Shaping an antibody against a Bacteroides cupin

A glutamate in a loop of the target, a Bacteroides cupin, forms salt bridges with both chains of the starting antibody Fv. All structures and binding effects here are computed, and experiments might show otherwise.

Target: MTQKVEFFKELIYNDQHVAVKVMMETQCSKEIRILFKEGQSMREHQTDFPITVQILKGSIEFGVGAAKHLLNEGDMIALDPKTPHDLLALTQSIVRLSLSKEDSVGRVLKVIE

Starting Fv: VH: QVQLVQSGAEVKKPGASVKVSCKASGYTFTSSWYHWVRQAPGQGLEWIGKIYPSYSLTHFNQKFEDRATLTVDRSTSTVYMELSSLRSEDTAVYYCAKAKGINILYWGQGTTVTVSS VL: DIQMTQSPSSLSASVGDRVTITCRTSGNVYNSLAWYQQKPGKAPKLLIYNANKLQDAVPSRFSGSGSGTDYTLTISSLQPEDFATYYCQHSLYNVRTFGGGTKVEIK

Modelled complex:
């Protein structure tokens, strides 16, 4: 089955925390959109599965342990399982999170609580 | 107390460049956005651009992208705005400002730049 | 990019009047909109952020409302010290744009 989603449509930002929406689930991955207002963050967390994160708009300070990575529009970072990480939006940003099929969307939602 | 102190007034000829400084005190310099905003006599506010000192990350109003340069000196906690190829319509008061989060909250006193022949 | 249209460009009102200033954007700014007050010879002062949040130490007679492309600043009971020019400003993504301003004159 062919699926199409539009990551730049219906952008509903949240004042209290980042806005997380499941955009697509395929046989290979779960594709999640995360909307950040400038200054919003996701606290340090990890998963048992590999993930990839791509910046679709804006700039993110991406923390991996003690290291900080500046990710600008179009940049991508891949994490091995059990890698602690955090995110800080330096500008209002749109982020694509690609989860392994076995990973849980529920764990992502708990990070923003 | 957050303070932004800008350099003094400048008089320039058309075609020249001007560099305005903005010294910050009373807070952590590198983890905030610094903005530049100008106001021509009798006119409204016009945003020029911003810089994040930790990364020297810059964004500009498209109108100024080819002529404006933003830099930092971290050792003196100073932000600089340079505008090149000056014209008479660049005559304005130039403000630096510091953000708190998304909001432009702390403003310098302004620097008058006059461009005349 | 996103254009800001403020109206009216000027107005005169009496102390105690309810004053309403509008700001229209050419595209959705997702409530990333602020209101500033500027008195002659002074730097702007932040009043409202995120469309409807009152900045610390700003009198409660100021309020913001709206969403999408239409935003409003309201002064519920105009005071003599509210004589100033008011600007809306969006902070969408990497850019900022100010509206043209509204000059409020007290009769």
């Amino acid at each position: 089955m062919t699926q199409k989603v539009e990551f730049f449509k219906e952008l509903i930002y949240n004042d209290q925390h980042v806005a997380v929406k499941v955009m697509m689930e395929t046989q290979c991955s779960k594709e999640i959109r995360i909307l950040f207002k400038e200054g919003q963050s996701m606290r340090e967390h990890q998963t048992d599965f590999p993930i990839t994160v791509q910046i679709l708009k804006g700039s993110i300070e991406f923390g991996v342990g003690a290291a900080k990575h500046l990710l600008n529009e179009g940049d991508m970072i891949a994490l091995d399982p059990k890698t602690p990480h955090d995110l800080l939006a330096l500008t209002q940003s749109i982020v694509r999170l690609s989860l392994s099929k076995e990973d849980s969307v529920g764990r992502v939602l708990k990070v923003i609580e | 107390q957050v303070q932004l102190v800008q350099s003094g007034a400048e008089v320039k000829k058309p075609g020249a460049s001007v560099k305005v400084s903005c010294k910050a005190s009373g807070y952590t310099f590198t983890s905030s956005w610094y903005h530049w905003v100008r106001q021509a006599p009798g006119q409204g506010l016009e945003w020029i651009g911003k810089i994040y000192p930790s990364y020297s990350l810059t964004h500009f109003n498209q109108k100024f992208e080819d002529r404006a340069t933003l830099t930092v000196d971290r050792s003196t906690s100073t932000v600089y705005m340079e505008l090149s190829s000056l014209r008479s319509e660049d005559t304005a008061v130039y403000y630096c400002a510091k953000a708190k989060g998304i909001n432009i909250l702390y403003w310098g006193q302004g620097t008058t730049v006059t461009v005349s022949s | 990019d996103i254009q800001m249209t403020q109206s009216p460009s000027s107005l005169s009102a009496s102390v105690g009047d309810r004053v309403t200033i509008t700001c229209r954007t050419s595209g959705n700014v997702y409530n990333s909109l602020a209101w500033y007050q500027q008195k002659p010879g002074k730097a702007p002062k932040l009043l409202i952020y995120n469309a409807n949040k009152l900045q610390d130490a700003v009198p409660s007679r100021f309020s913001g409302s709206g969403s999408g492309t239409d935003y409003t600043l309201t002064i519920s009971s105009l005071q003599p010290e509210d004589f100033a020019t008011y600007y809306c400003q969006h902070s969408l993504y990497n850019v900022r744009t100010f509206g043209g301003g509204t000059k409020v004159e007290i009769k």

Antibody residues carry VH or VL and are numbered sequentially along each chain. Unprefixed residues, such as that glutamate, E38, are the target's. Each candidate is made from the current lead, the best design so far, and compared with it.

1. Q: VH Y52 rests on L90, and VL N50 grazes D15 and K37. Would you expect VH Y52R with VL N50L to help engagement? A: No, predicted engagement seems unaffected, and the lead stays. VH R52 still covers L90, perhaps because its long stem can replace the ring. VL L50 makes no lasting contact, and VH Y55 slips off L90.

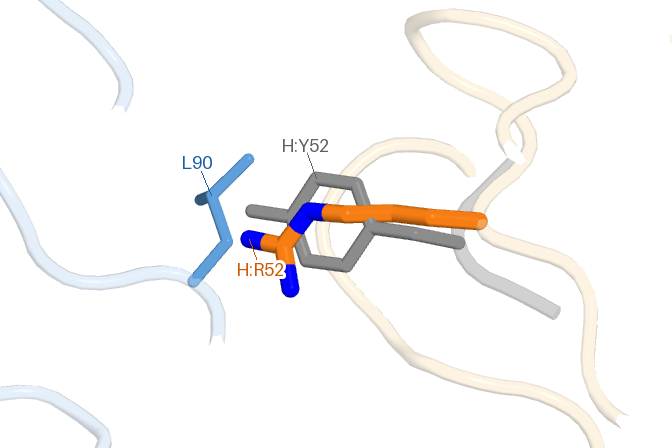
VH Y52R beside L90, with the old side chain gray, the new one orange and the target blue. Dashes in these pictures mark polar contacts in a single prediction; the text goes by what most predictions agree on, which may be fewer bonds.

2. Q: VH Y55 hydrogen-bonds to E61 and lies against E61, L70 and L90. VH L57 brushes S59, L70, N72 and L90, and VL S91 brushes Q92. Good or bad for binding: VH Y55N, VH L57E and VL S91H? A: Very bad, by prediction, with no reliable pose. Putting polar groups over two target leucines may be the cost.

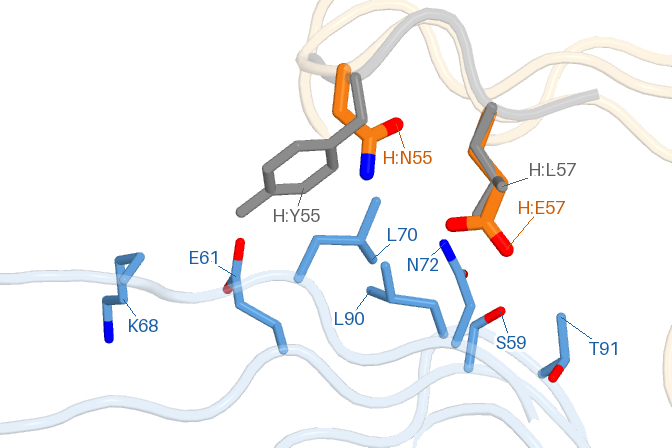
VH Y55N and L57E, overlaid on the earlier pose near E61, L70 and L90.

3. Q: VH G101 grazes E38, VL Y30 contacts L11 and Y13, and VL Y93 contacts Q92 and I94. Does a candidate with VH G101E, VL Y30D and VL Y93T hold on more tightly? A: Seemingly not; its modelled grip stays similar, and the lead stands. Both rings' packing goes, and VH E101 finds no partner. New hydrogen bonds may compensate: VL S32 and the VL D30 backbone reach K37, and the VL L92 backbone reaches Q92.

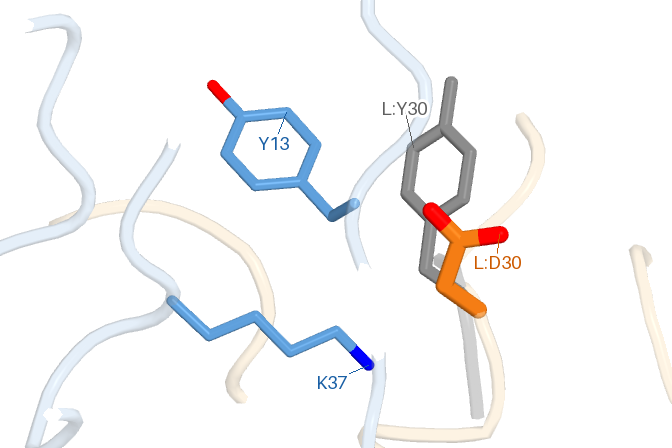
VL Y30D near Y13 and K37, with the old binder overlaid on the new pose.

4. Q: VH Y55 bonds to E61, and VL Y30 lies on L11 and Y13. Up, down, or flat: binding after VH Y55E and VL Y30F? A: Sharply down in the prediction, with no dependable pose. An acid facing E61 probably repels it, though VL F30 may contribute too.

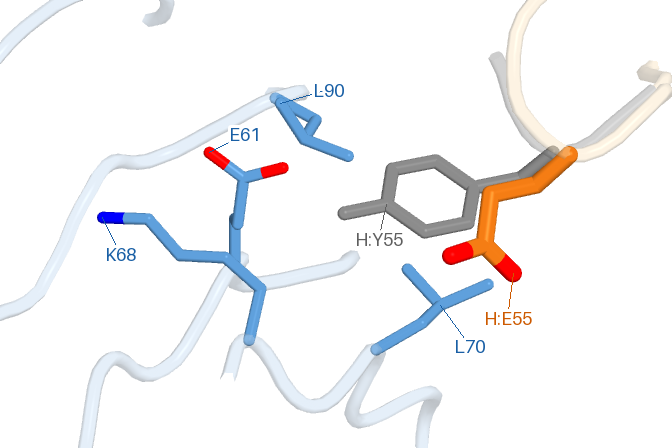
VH Y55E, overlaid on the earlier pose near E61, L70 and L90.

5. Q: VL V95, in CDR-L3, has no stable target contact. Suppose VL V95P were present. Would the Fv become a poorer binder? A: No, a better one is predicted, and it becomes the current lead. The proline makes no contact either, but may stiffen the loop. VH L57 now packs against L90 and VH H59 against T91. VL Y30 trades packing on L11 for a hydrogen bond to its backbone, while VL N94 loses its bond to T91.

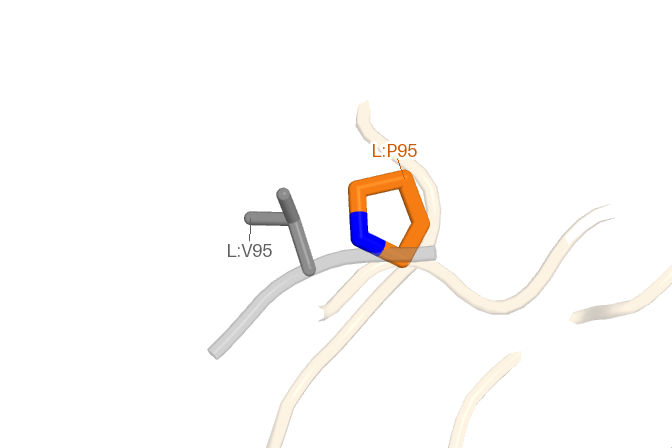
VL V95P, with no target residue close enough to draw.

6. Q: VH W33 hydrogen-bonds to E38 and the L90 backbone and covers L90 and T91. VH Y52 also meets L90. Would you expect VH W33N with VH Y52G to help? A: No, it should hinder engagement severely, and no trustworthy pose emerges. Removing both rings likely strips much of the cover from L90.

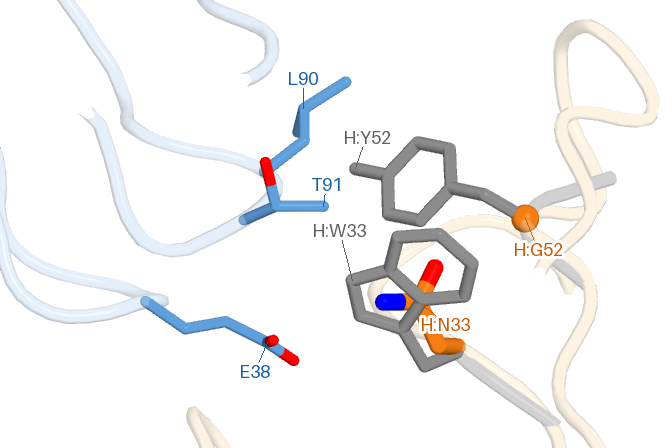
VH W33N and Y52G, overlaid on the earlier pose near E38, L90 and T91.

7. Q: VH Y52 touches L90, VH Y55 bonds to E61, and VL Y93 touches Q92. Good or bad for binding: VH Y52F, VH Y55L and VL Y93R? A: Very bad, in the model, and the pose is uncertain. Leucine cannot hydrogen-bond to E61, one plausible cause among three swaps.

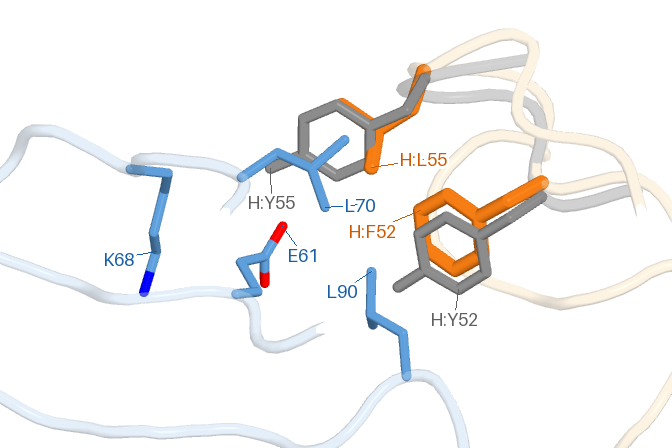
VH Y55L and Y52F, overlaid on the earlier pose near E61, L70 and L90.

8. Q: VL N31 contacts and hydrogen-bonds to D15, while VL N94 skims E38 and T91. Does a candidate with VL N31I and VL N94D hold on more tightly? A: Seemingly yes, by prediction, and it takes the lead. VL I31 only packs against D15, VL D94 brings a like charge near E38, and VH W33 loses its E38 bond. These contacts do not explain the gain.

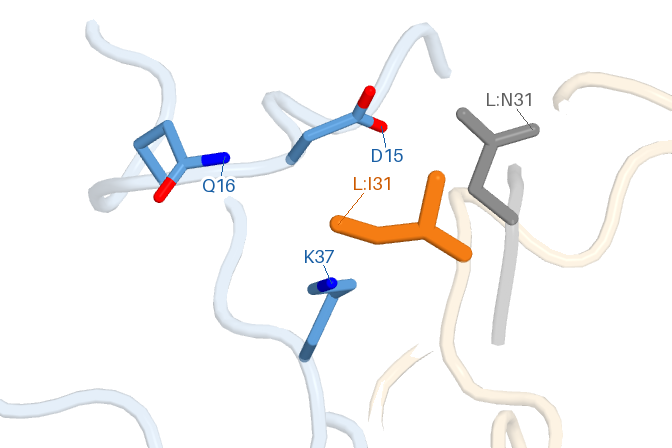
VL N31I near D15, Q16 and K37.

9. Q: VH Y52 meets L90, and VL I31 meets D15. VL Y30 lies on I12 and Y13, bonding to the L11 backbone and, through its own backbone, to K37. Up, down, or flat: binding after VH Y52N, VL Y30F and VL I31P? A: Far down, as computed, without a credible pose. Lost cover on L90, a missing hydroxyl or a proline-strained CDR-L1 could each matter.

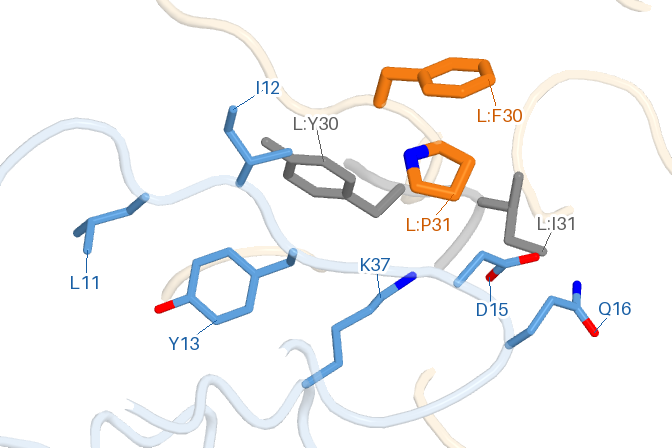
VL Y30F and I31P near L11, I12, Y13, D15 and K37.

10. Q: VH Y55 bonds to E61, and VL Y30 engages L11, I12, Y13 and K37. Suppose VH Y55F and VL Y30L were present. Would the Fv become a poorer binder? A: Yes, a far poorer one is predicted. VH F55 keeps the packing but loses the E61 bond, and VL L30 keeps only the backbone bond to K37. Hydrophobic bulk alone seems insufficient at one or both positions.

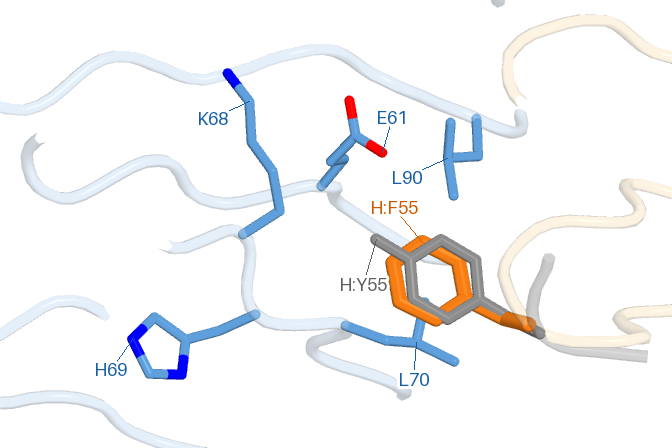
VH Y55F near E61, L70 and L90.

11. Q: VL I31 rests against D15, and VL S91 grazes E38. Would you expect VL I31R with VL S91K to help? A: No, modelled engagement seems unaffected, so the lead stays. VL R31 forms a salt bridge with D15, VL L92 reaches Y13, and VL K91 finds no partner. Shedding water from the charges may cancel the bridge's benefit.

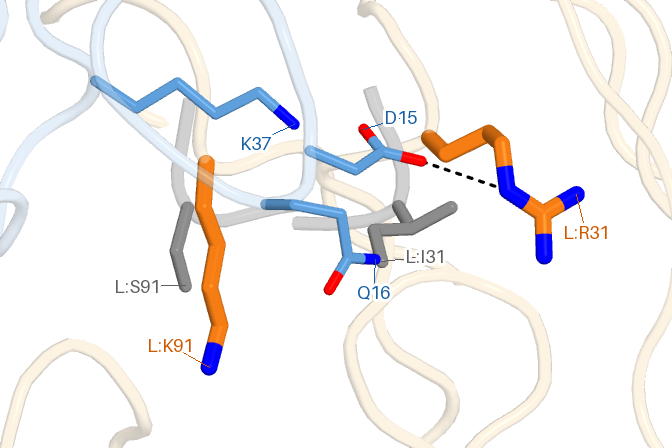
VL I31R and S91K, with D15, Q16 and K37.

12. Q: VH S54, in CDR-H2, and VH A99 and G101, in CDR-H3, lack stable target contacts. Good or bad for binding: VH S54R, A99G and G101K? A: Good, by prediction, and this becomes the current lead. VH R54 forms a salt bridge with E61, VH K101 brushes E38, VH G99 stays clear, and VL L92 gains contact with Y13. Positive charge plausibly suits these glutamates, although no swap is isolated.

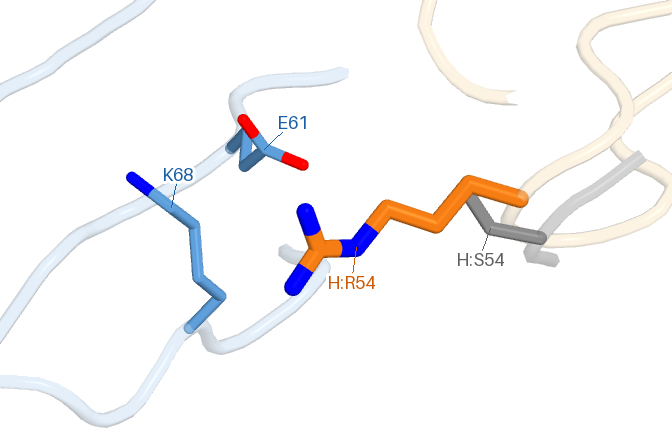
VH S54R near E61 and K68.

13. Q: VH Y55 bonds to E61, VL Y30 to L11 and K37, and VL D94 sits near E38. Does a candidate with VH Y55F, VL Y30W and VL D94I hold on more tightly? A: Seemingly not; its predicted grip loosens greatly, and no convincing pose remains. Removing a like charge apparently cannot offset replacing both tyrosines.

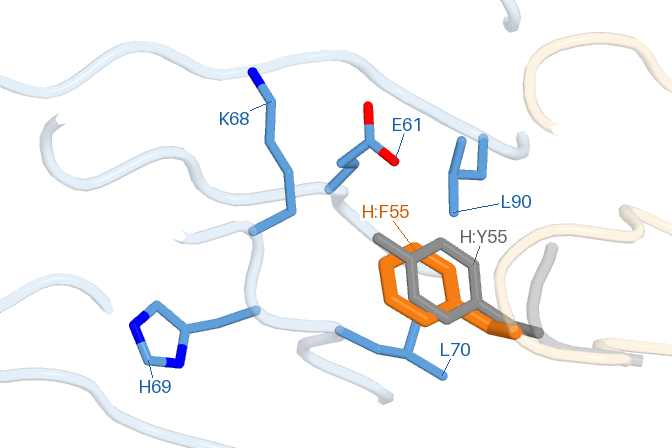
VH Y55F beside E61, L70 and L90.

14. Q: VH I102 presses against K37 and E38, and VL I31 against D15. Up, down, or flat: binding after VH I102E and VL I31S? A: Up, as computed, making this the current lead. VH E102 packs against E38 and bonds to it backbone to backbone, VH K101 reaches G39, and VL S31 just skims D15 and K37. A better-seated CDR-H3 may outweigh the added like charge.

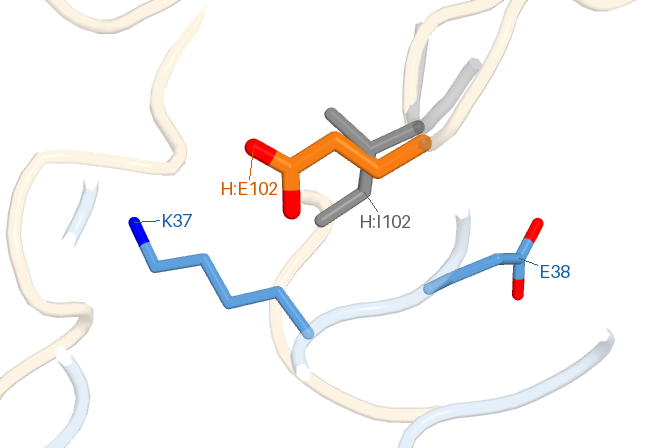
VH I102E near K37 and E38.

15. Q: VH W33 covers L90 and T91 and bonds to the L90 backbone. VH Y52 touches L90, and VL S32 bonds to K37. Suppose VH W33Y, VH Y52M and VL S32W were present. Would the Fv become a poorer binder? A: Yes, a much poorer one is expected, with no secure pose. Tyrosine may miss the tryptophan's backbone bond, and VL W32 may crowd K37.

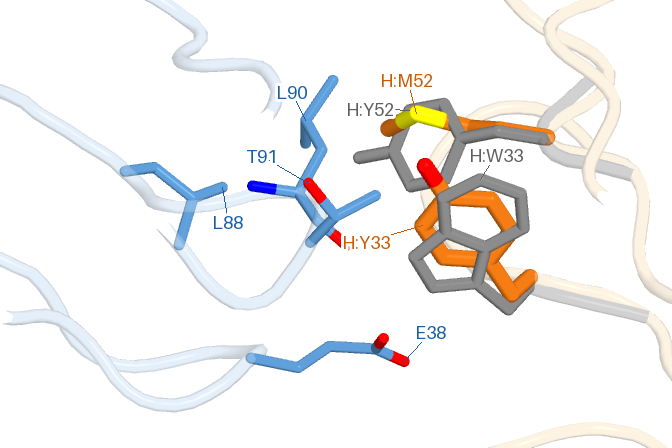
VH W33Y and Y52M, overlaid on the earlier pose near E38, L90 and T91.

16. Q: VH L57 sits against L90. Would you expect VH L57I to help? A: No, it should hinder engagement greatly. VH I57 meets L70 instead, while VL L92 leaves K37 and gains a backbone bond to Q92. Isoleucine branches closer to the backbone, so this lone swap suggests that shape matters here.

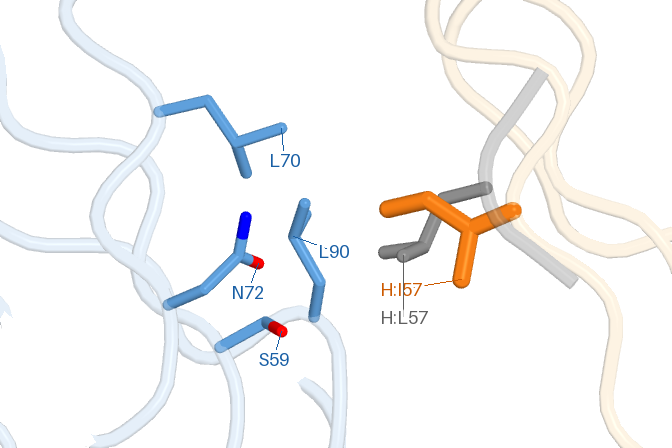
VH L57I near L70 and L90.

17. Q: VH E102 bonds to the E38 backbone, VL Y30 engages L11, I12, Y13 and K37, and VL L92 contacts Y13 and K37. Good or bad for binding: VH E102I, VL Y30S and VL L92M? A: Bad, in the prediction. VL M92 preserves its contacts, but VH I102 loses the backbone bond, VH K101 leaves G39, and VL S30 keeps only the K37 bond. Losses in either loop could be responsible.

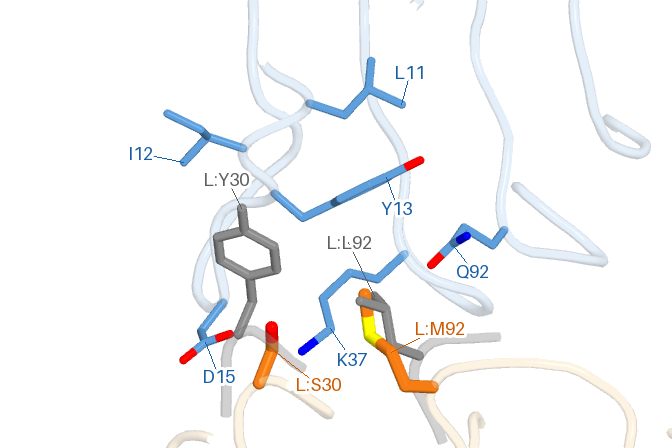
VL Y30S and L92M near L11, I12, Y13 and K37.

The best design is candidate 14, predicted to bind far better than the start, with a confidently modelled interface. It carries VH S54R, A99G, G101K and I102E, plus VL N31S, N94D and V95P.

Final Fv: VH: QVQLVQSGAEVKKPGASVKVSCKASGYTFTSSWYHWVRQAPGQGLEWIGKIYPRYSLTHFNQKFEDRATLTVDRSTSTVYMELSSLRSEDTAVYYCAKGKKENILYWGQGTTVTVSS VL: DIQMTQSPSSLSASVGDRVTITCRTSGNVYSSLAWYQQKPGKAPKLLIYNANKLQDAVPSRFSGSGSGTDYTLTISSLQPEDFATYYCQHSLYDPRTFGGGTKVEIK

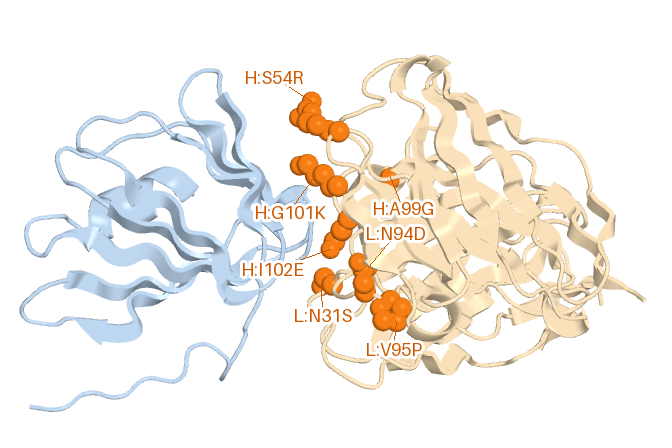
The final complex, target pale blue and binder pale orange, with changed side chains as orange spheres.

What does this target want? The predictions favor surrounding L90 with VH W33, Y52 and Y55 and specifically leucine at VH 57. They favor a hydrogen-bonding ring and a positive charge beside E61, from VH Y55 and R54. E38 pairs with VH K50 and VL R96, both untested by swaps, and with the backbone of VH E102. On the light chain, the favored arrangement has VL Y30 along L11 to Y13, a small polar VL S32 at K37, and proline at VL 95.

The predictions argue against isoleucine at VH 57 and against replacing VH W33 or Y55, though those aromatic residues only ever change alongside others. They also caution against judging by charge alone: a salt bridge to D15 comes with no net gain, while two improved candidates place acids near E38.